A tryptophan, its broad indole ring flanked by methionine and phenylalanine side chains, marks one end of a long helical site on a mobilization protein from Sphingobacteriaceae.

Target sequence: MKKEQSNRTIWFTIRLMPDEYAHIKQSCKKTMFRNLSDYGRNVLLEKTITVLHRDQAIDDTLEELILLRKELNFFGNNFNQTVRKLNSVNGMPEAKHWQSMLEVLRDQLEPSLRQIKERINNYSDLWSQKLLAEKV

Starting minibinder: MLKRLKKVFEEIKEKIEPYKKMFKDIYEEIAKYAKDNPEDEEWKKVLALVKKFYDALSDTQDEIEEFIKLLEEEEEEEE

Predicted starting complex, target first:
């Protein structure tokens, strides 16, 4: 970006509580601004600020997905063990045995599937909120 | 960053596929046995439970697939 002239010669100083500074710093991280001074000046001048909500949502989602991938591996190991136990029974296992084993598998699988859906919904909700804000 | 997220969701979708197939195979095997033993209504409960697993896995894959398409659209907008 080519700037013809920039002569910012006046200082504006404010004192902040530690929690106020942390909040402002966190808000700046969500934007495209390179440093706190540029962010603060644009906010004070009531300029349009581009928010990087997508990047934060991606980082949060990736951390949770790594945990989910690990949970799916645990499910896979337990599922294979359960199927081996069912196959070791002479003939077709009784319906009650199938029900008991399937209920154990449900308790292991349902939390992981629920977490996957929750992560998708959280990301989709953030994207929808961005669209709603742009209409206002 | 979007490519990494998309790849992890693709990996999760692929990990679900063998489980979905296994529940389908189990359903078909139990259904054959239940047809030969219609007087035992407990087999209907087993089949319903197996089908719920298959449907839950399939629904999750569908949701992941739709989300991957959303991520692909966001990638195109960045280019």
């Amino acid at each position: 970006m080519k700037k013809e002239q920039s002569n910012r010669t006046i200082w504006f100083t404010i004192r902040l509580m530690p929690d106020e500074y942390a909040h402002i710093k966190q808000s700046c991280k969500k934007t495209m601004f390179r440093n706190l001074s540029d962010y603060g000046r644009n906010v004070l001048l009531e300029k349009t600020i581009t928010v990087l909500h997508r990047d934060q949502a991606i980082d949060d989602t990736l951390e949770e997905l790594i945990l989910l991938r690990k949970e799916l591996n645990f499910f896979g190991n337990n599922f294979n063990q359960t199927v081996r136990k069912l196959n070791s029974v002479n003939g077709m296992p009784e319906a009650k045995h199938w029900q008991s084993m399937l209920e154990v598998l449900r308790d292991q699988l349902e939390p992981s599937l629920r977490q996957i859906k929750e992560r998708i919904n959280n990301y989709s909700d953030l994207w929808s909120q961005k669209l709603l804000a742009e209409k206002v | 960053m979007l490519k990494r997220l998309k790849k992890v969701f693709e990996e999760i979708k692929e990990k679900i596929e063998p489980y979905k197939k296994m529940f389908k195979d189990i359903y078909e095997e139990i259904a054959k046995y239940a047809k030969d033993n219609p007087e035992d209504e407990e087999w209907k409960k087993v089949l319903a439970l197996v089908k719920k697993f298959y449907d839950a896995l399939s629904d999750t894959q569908d949701e992941i697939e739709e989300f991957i398409k959303l991520l692909e659209e966001e990638e195109e907008e960045e280019e």

All structures and outcomes here were computed, and no affinity was measured. The binder's two helices lay along the target, from that tryptophan, Trp98, to Tyr123 and Trp127. Each candidate was made from the working design, the best so far, and compared with it.

Trp43Leu was predicted to hurt binding and was dropped. On the binder's second helix, Trp43 had covered the target's Met92, Glu94, Ala95 and Trp98. Leucine may have offered too little reach for that patch, but the complex could not be modelled reliably enough to tell.

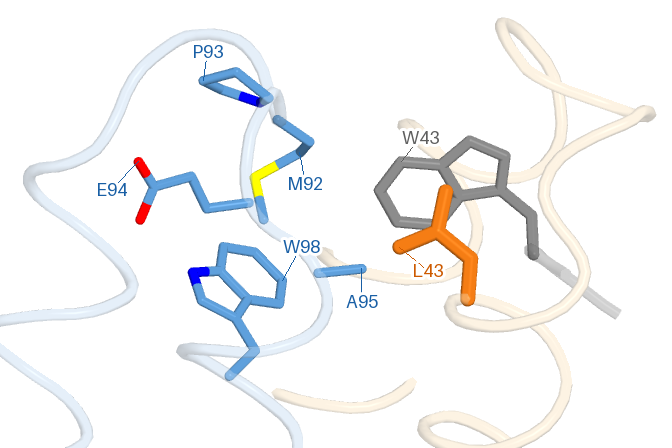
Trp43Leu beside target Met92, Pro93, Glu94, Ala95 and Trp98, with the old side chain gray, the new one orange and target residues blue. The close-ups each come from a single predicted structure, whose polar contacts are dashed; the description keeps to bonds found in a majority of the models.

With Met1Leu + Met22Leu + Ile64Leu, the candidate ranked below the working design in predicted binding. The original side chains had rested on target Ile58, Phe79 and Ile116, respectively. All stayed hydrophobic but changed shape, and without a dependable model, no single substitution could be blamed.

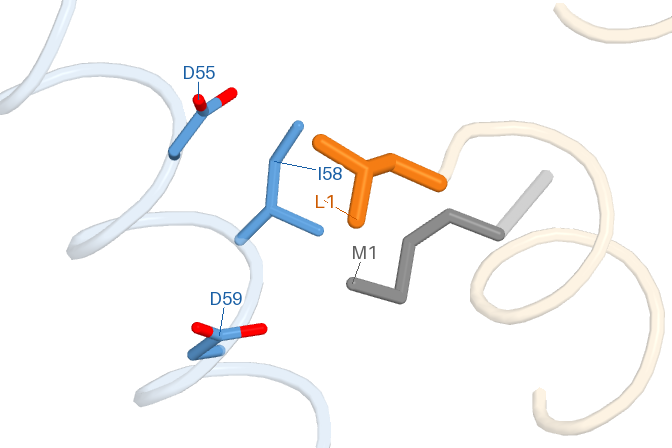
Met1Leu near target Asp55, Ile58 and Asp59.

Glu42Ser + Trp43Met + Thr60Ile was a large predicted setback. Binder Glu42 had only grazed the target, whereas Trp43 had covered the Trp98 patch and Thr60 had met target Leu113 and Ile116. The binder's placement was again uncertain, leaving the cause unresolved.

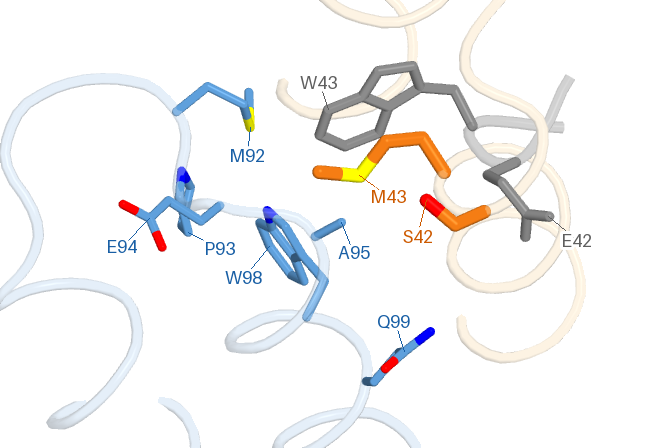
Trp43Met and Glu42Ser near target Met92, Ala95, Trp98 and Gln99.

Leu49Gln seemed to help binding in the prediction and entered the working design. Like leucine, this second-helix glutamine lay against target Leu102. Its amide may have better suited the polar neighbors there, target Gln99, Glu103 and Arg106, though no direct hydrogen bond appeared to confirm this.

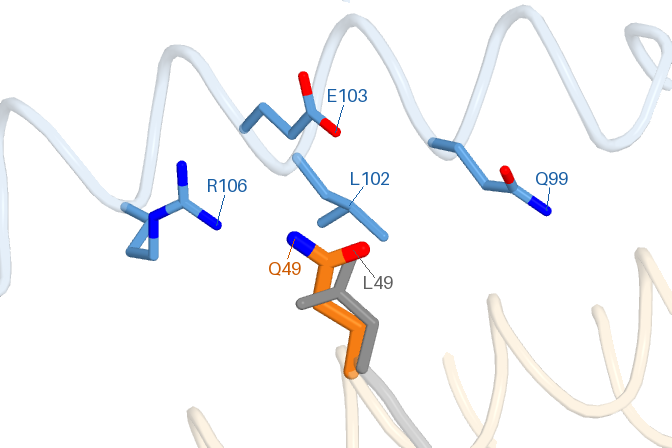
Leu49Gln among target Gln99, Leu102, Glu103 and Arg106.

With Trp43Lys + Ala56Met + Leu70Met, predicted binding rose above that of the working design, and all three were kept. Lys43 retained the tryptophan's packing partners and added a hydrogen bond to the backbone of target Pro93. Lysine's long carbon chain and polar tip can do both jobs, which leucine and methionine cannot. The new methionines also reached farther than their predecessors, Met56 onto target Glu110 and Leu113, and Met70 onto Tyr123. Any of these could have contributed.

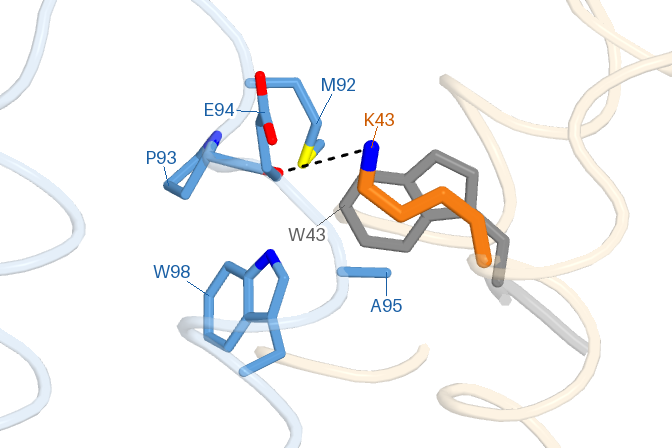
Trp43Lys beside target Met92, Pro93, Glu94, Ala95 and Trp98.

Tyr19Leu + Ile26Leu, both in the first helix, was a predicted improvement and was carried forward. Tyr19 had hydrogen-bonded to the backbone of target Leu72 and Gly76 and packed against them, Phe75 and Leu109. Leu19 kept the Phe75 contact. At binder position 26, leucine stayed on target Trp98 and traded Val83 for Phe79. The pair may have fitted this aromatic surface better, despite the lost hydrogen bonds.

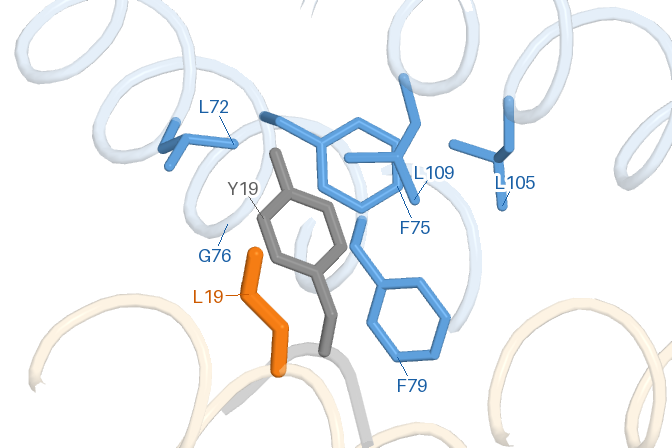
Tyr19Leu near target Leu72, Phe75, Gly76, Phe79, Leu105 and Leu109.

Phe23Tyr + Phe53Gln + Ile64Val appeared to strengthen modelled binding, and all three joined the working design. Tyr23 kept its ring against target Phe75 and Phe79. Phe53 had spread over target Leu102, Leu105, Arg106 and Leu109, whereas Gln53 leaned on Arg106 and hydrogen-bonded to the Leu102 backbone. The shorter Val64 largely withdrew from target Ile116. The new bond plausibly offset lost packing, but its effect was not isolated.

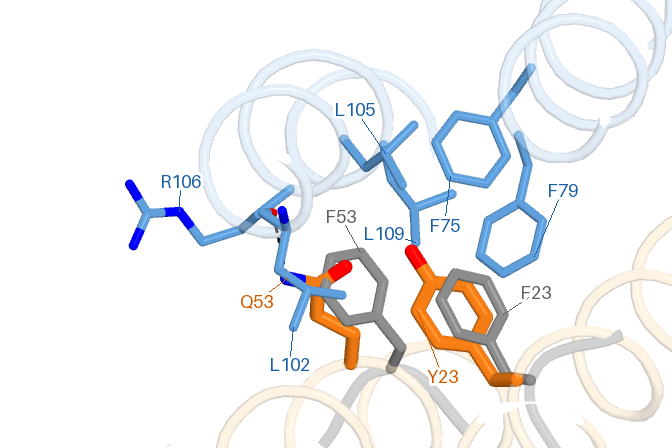
Phe53Gln and Phe23Tyr with target Phe75, Phe79, Leu102, Leu105, Arg106 and Leu109.

With Ile30Leu + Lys45Val + Glu73Ala, the candidate ranked alongside the working design in predicted binding and was not adopted. Leu30 added target Met92 to the existing Trp98 contact. Binder position 45 only brushed target Gln99 either way, and position 73 had no lasting partner, so little changed at the interface.

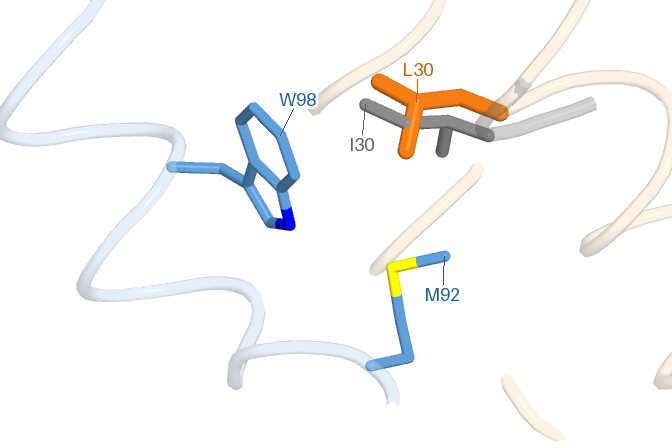
Ile30Leu beside target Met92 and Trp98.

Ile30Leu + Tyr33Asp + Glu74Asp was a neutral change in the prediction. Leu30 again reached target Met92, while the aspartates kept their predecessors' contacts, position 33 with Met92 and position 74 with Trp127. Binder Lys43 lost its hold on target Met92, Pro93 and Trp98, but binder Glu42 gained a hydrogen bond to Gln99, so gains and losses may have cancelled.

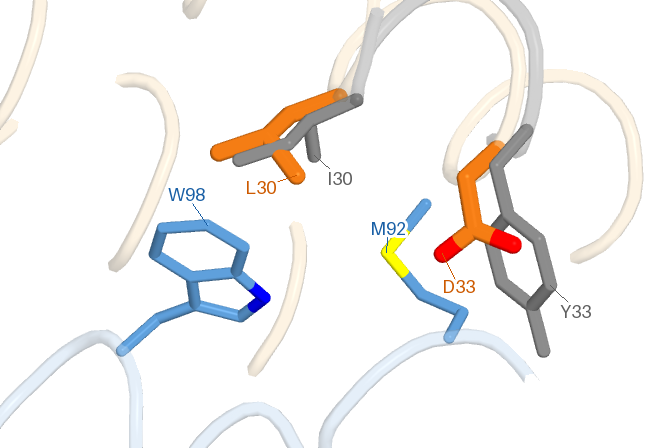
Ile30Leu and Tyr33Asp near target Met92 and Trp98.

Glu74Asp alone seemed not to matter for predicted binding. Near the end of the second helix, glutamate had rested on target Trp127, which the shorter aspartate scarcely reached. That contact probably contributed little.

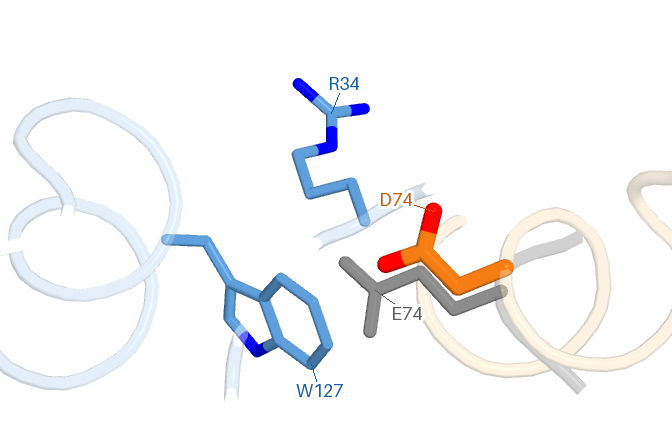
Glu74Asp near target Arg34 and Trp127, with the old binder superimposed on the new pose.

With Glu42Asp, predicted binding stayed level with the working design. Binder Glu42 had skimmed target Ala95 and Gln99, and aspartate skimmed only Ala95. Shortening a peripheral side chain while keeping its charge apparently cost little.

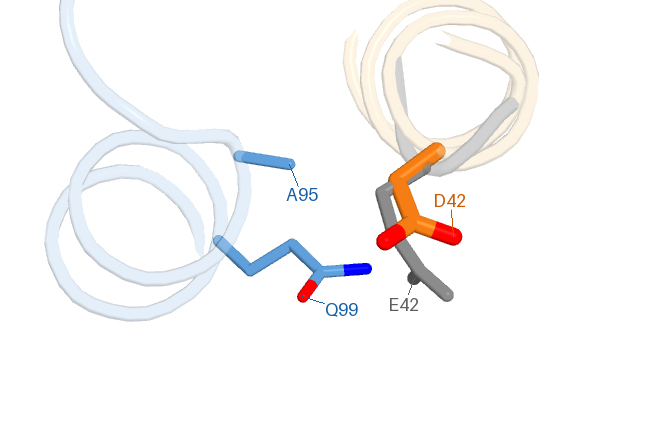
Glu42Asp beside target Ala95 and Gln99.

Leu71Ala was also neutral in the prediction. Binder Leu71 had lain against target Tyr123, and alanine made no stable contact. Even this hydrophobic contact seemed dispensable, perhaps because binder Phe67 also covered that ring.

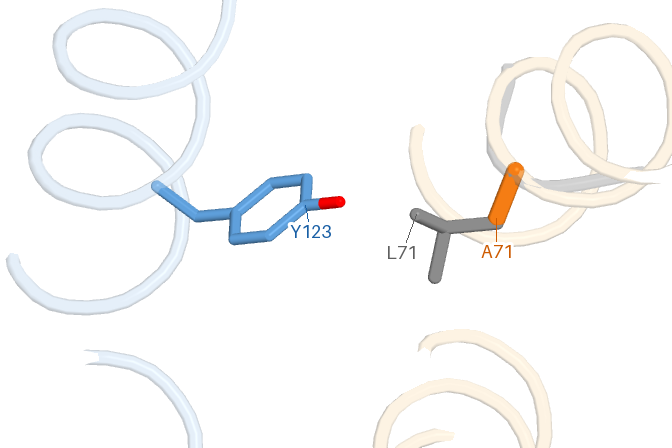
Leu71Ala beside target Tyr123.

Lys43Leu + Val50Tyr + Glu63Tyr was predicted to weaken binding and was set aside. Leu43 touched target Ala95 but lost lysine's packing on Met92 and Trp98 and its bond to the Pro93 backbone. Tyr50, like valine, met target Leu102. Tyr63 gave up a salt bridge to target Lys117, while gaining packing on Ile120 and Asn121 and a hydrogen bond to the latter. These gains apparently fell short, and the earlier result for leucine at position 43 made it a reasonable suspect.

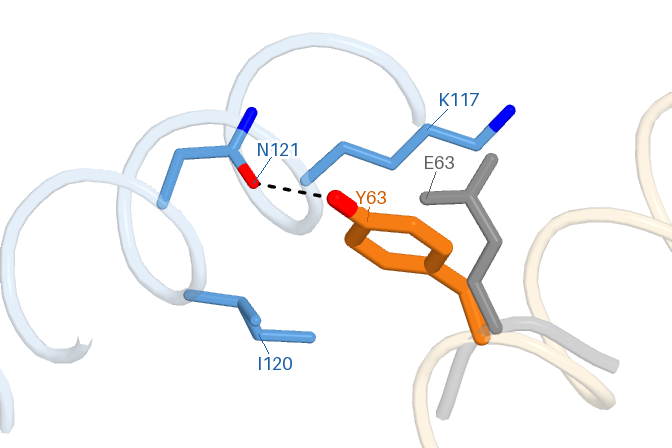
Glu63Tyr with target Lys117, Ile120 and Asn121.

With Glu11Ile + Gln53Arg + Glu63Asp, the candidate fell below the working design in predicted binding. Ile11, in the first helix, still touched target Arg69 but could not form glutamate's salt bridge. Arg53 lost the bond to the target's Leu102 backbone and brought a positive charge close to Arg106. Asp63 preserved the bridge to target Lys117. Repulsion at position 53 was a plausible cause, though it was not tested alone.

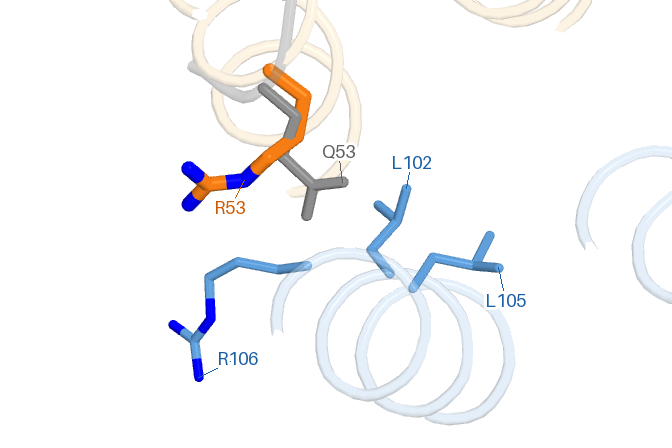
Gln53Arg near target Leu102, Leu105 and Arg106.

Glu11Gln + Met22Gln + Ile30Leu amounted to a neutral change in predicted binding. Gln11 replaced the salt bridge to target Arg69 with a hydrogen bond, suggesting that a full charge was optional there. Met22 had packed against target Gly76, Phe79 and Asn80, while Gln22 stayed on Phe79 and hydrogen-bonded to Asn80 and the Gly76 backbone. Leu30 once more added target Met92. The new bonds may merely have repaid the cost of drawing amides out of water.

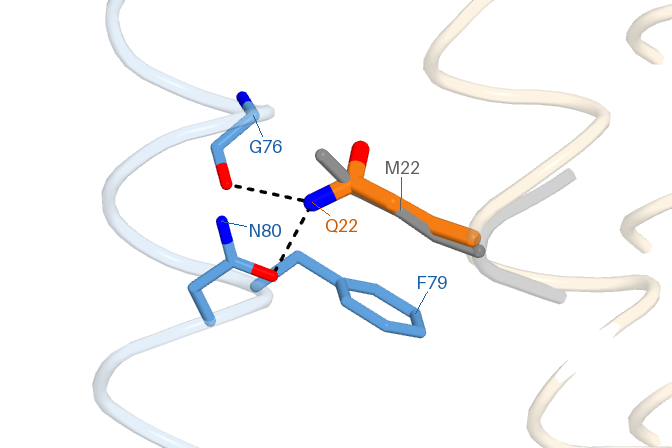
Met22Gln with target Gly76, Phe79 and Asn80.

Arg4Gly + Glu77Leu made no evident difference to predicted binding. Binder Arg4 had lain on target Leu62, which glycine hardly touched, and neither residue at position 77 engaged the target consistently. Both sat near the binder's ends and probably carried little of the interface.

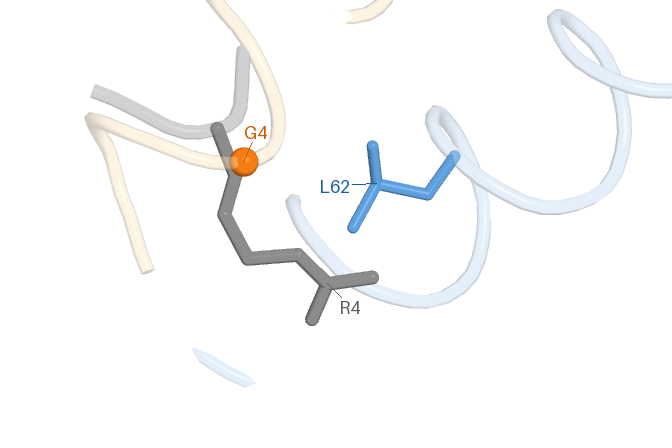
Arg4Gly beside target Leu62.

The best design overall therefore carried Tyr19Leu + Phe23Tyr + Ile26Leu + Trp43Lys + Leu49Gln + Phe53Gln + Ala56Met + Ile64Val + Leu70Met. Its interface was modelled with confidence, and its predicted binding was far better than that of the starting design.

Final sequence: MLKRLKKVFEEIKEKIEPLKKMYKDLYEEIAKYAKDNPEDEEKKKVLAQVKKQYDMLSDTQDEVEEFIKMLEEEEEEEE

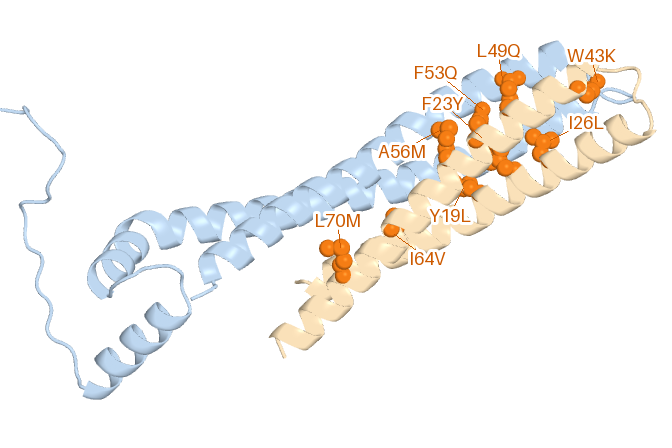
The whole final complex, with the target pale blue, the binder pale orange and side chains that differ from the start as orange spheres.

The predictions favored a hydrophobic binder face with polar groups at selected points, although most substitutions were judged in groups. Binder Leu19, Met22, Tyr23, Leu26 and Ile30 covered the target's aromatic Phe75, Phe79 and Trp98. Valines 46 and 50, Met56, Leu57, Thr60 and Phe67 continued the packing past target Leu102, Leu113 and Ile120, while the largely untested Val8, Phe9 and Ile12 met target Leu65.

The favored design had a long, polar-tipped lysine at position 43 for the target's Pro93 backbone, and uncharged glutamines at 49 and 53 beside Leu102. It had an acid at 63 facing target Lys117 and, at 11, a side chain able to bond with Arg69. Binder positions 4, 42, 71, 74 and 77 tolerated the changes tried. The predictions argued against leucine at 43 and, less directly, against methionine there, a positive charge beside target Arg106, and the loss of polar partners for Arg69 and Lys117.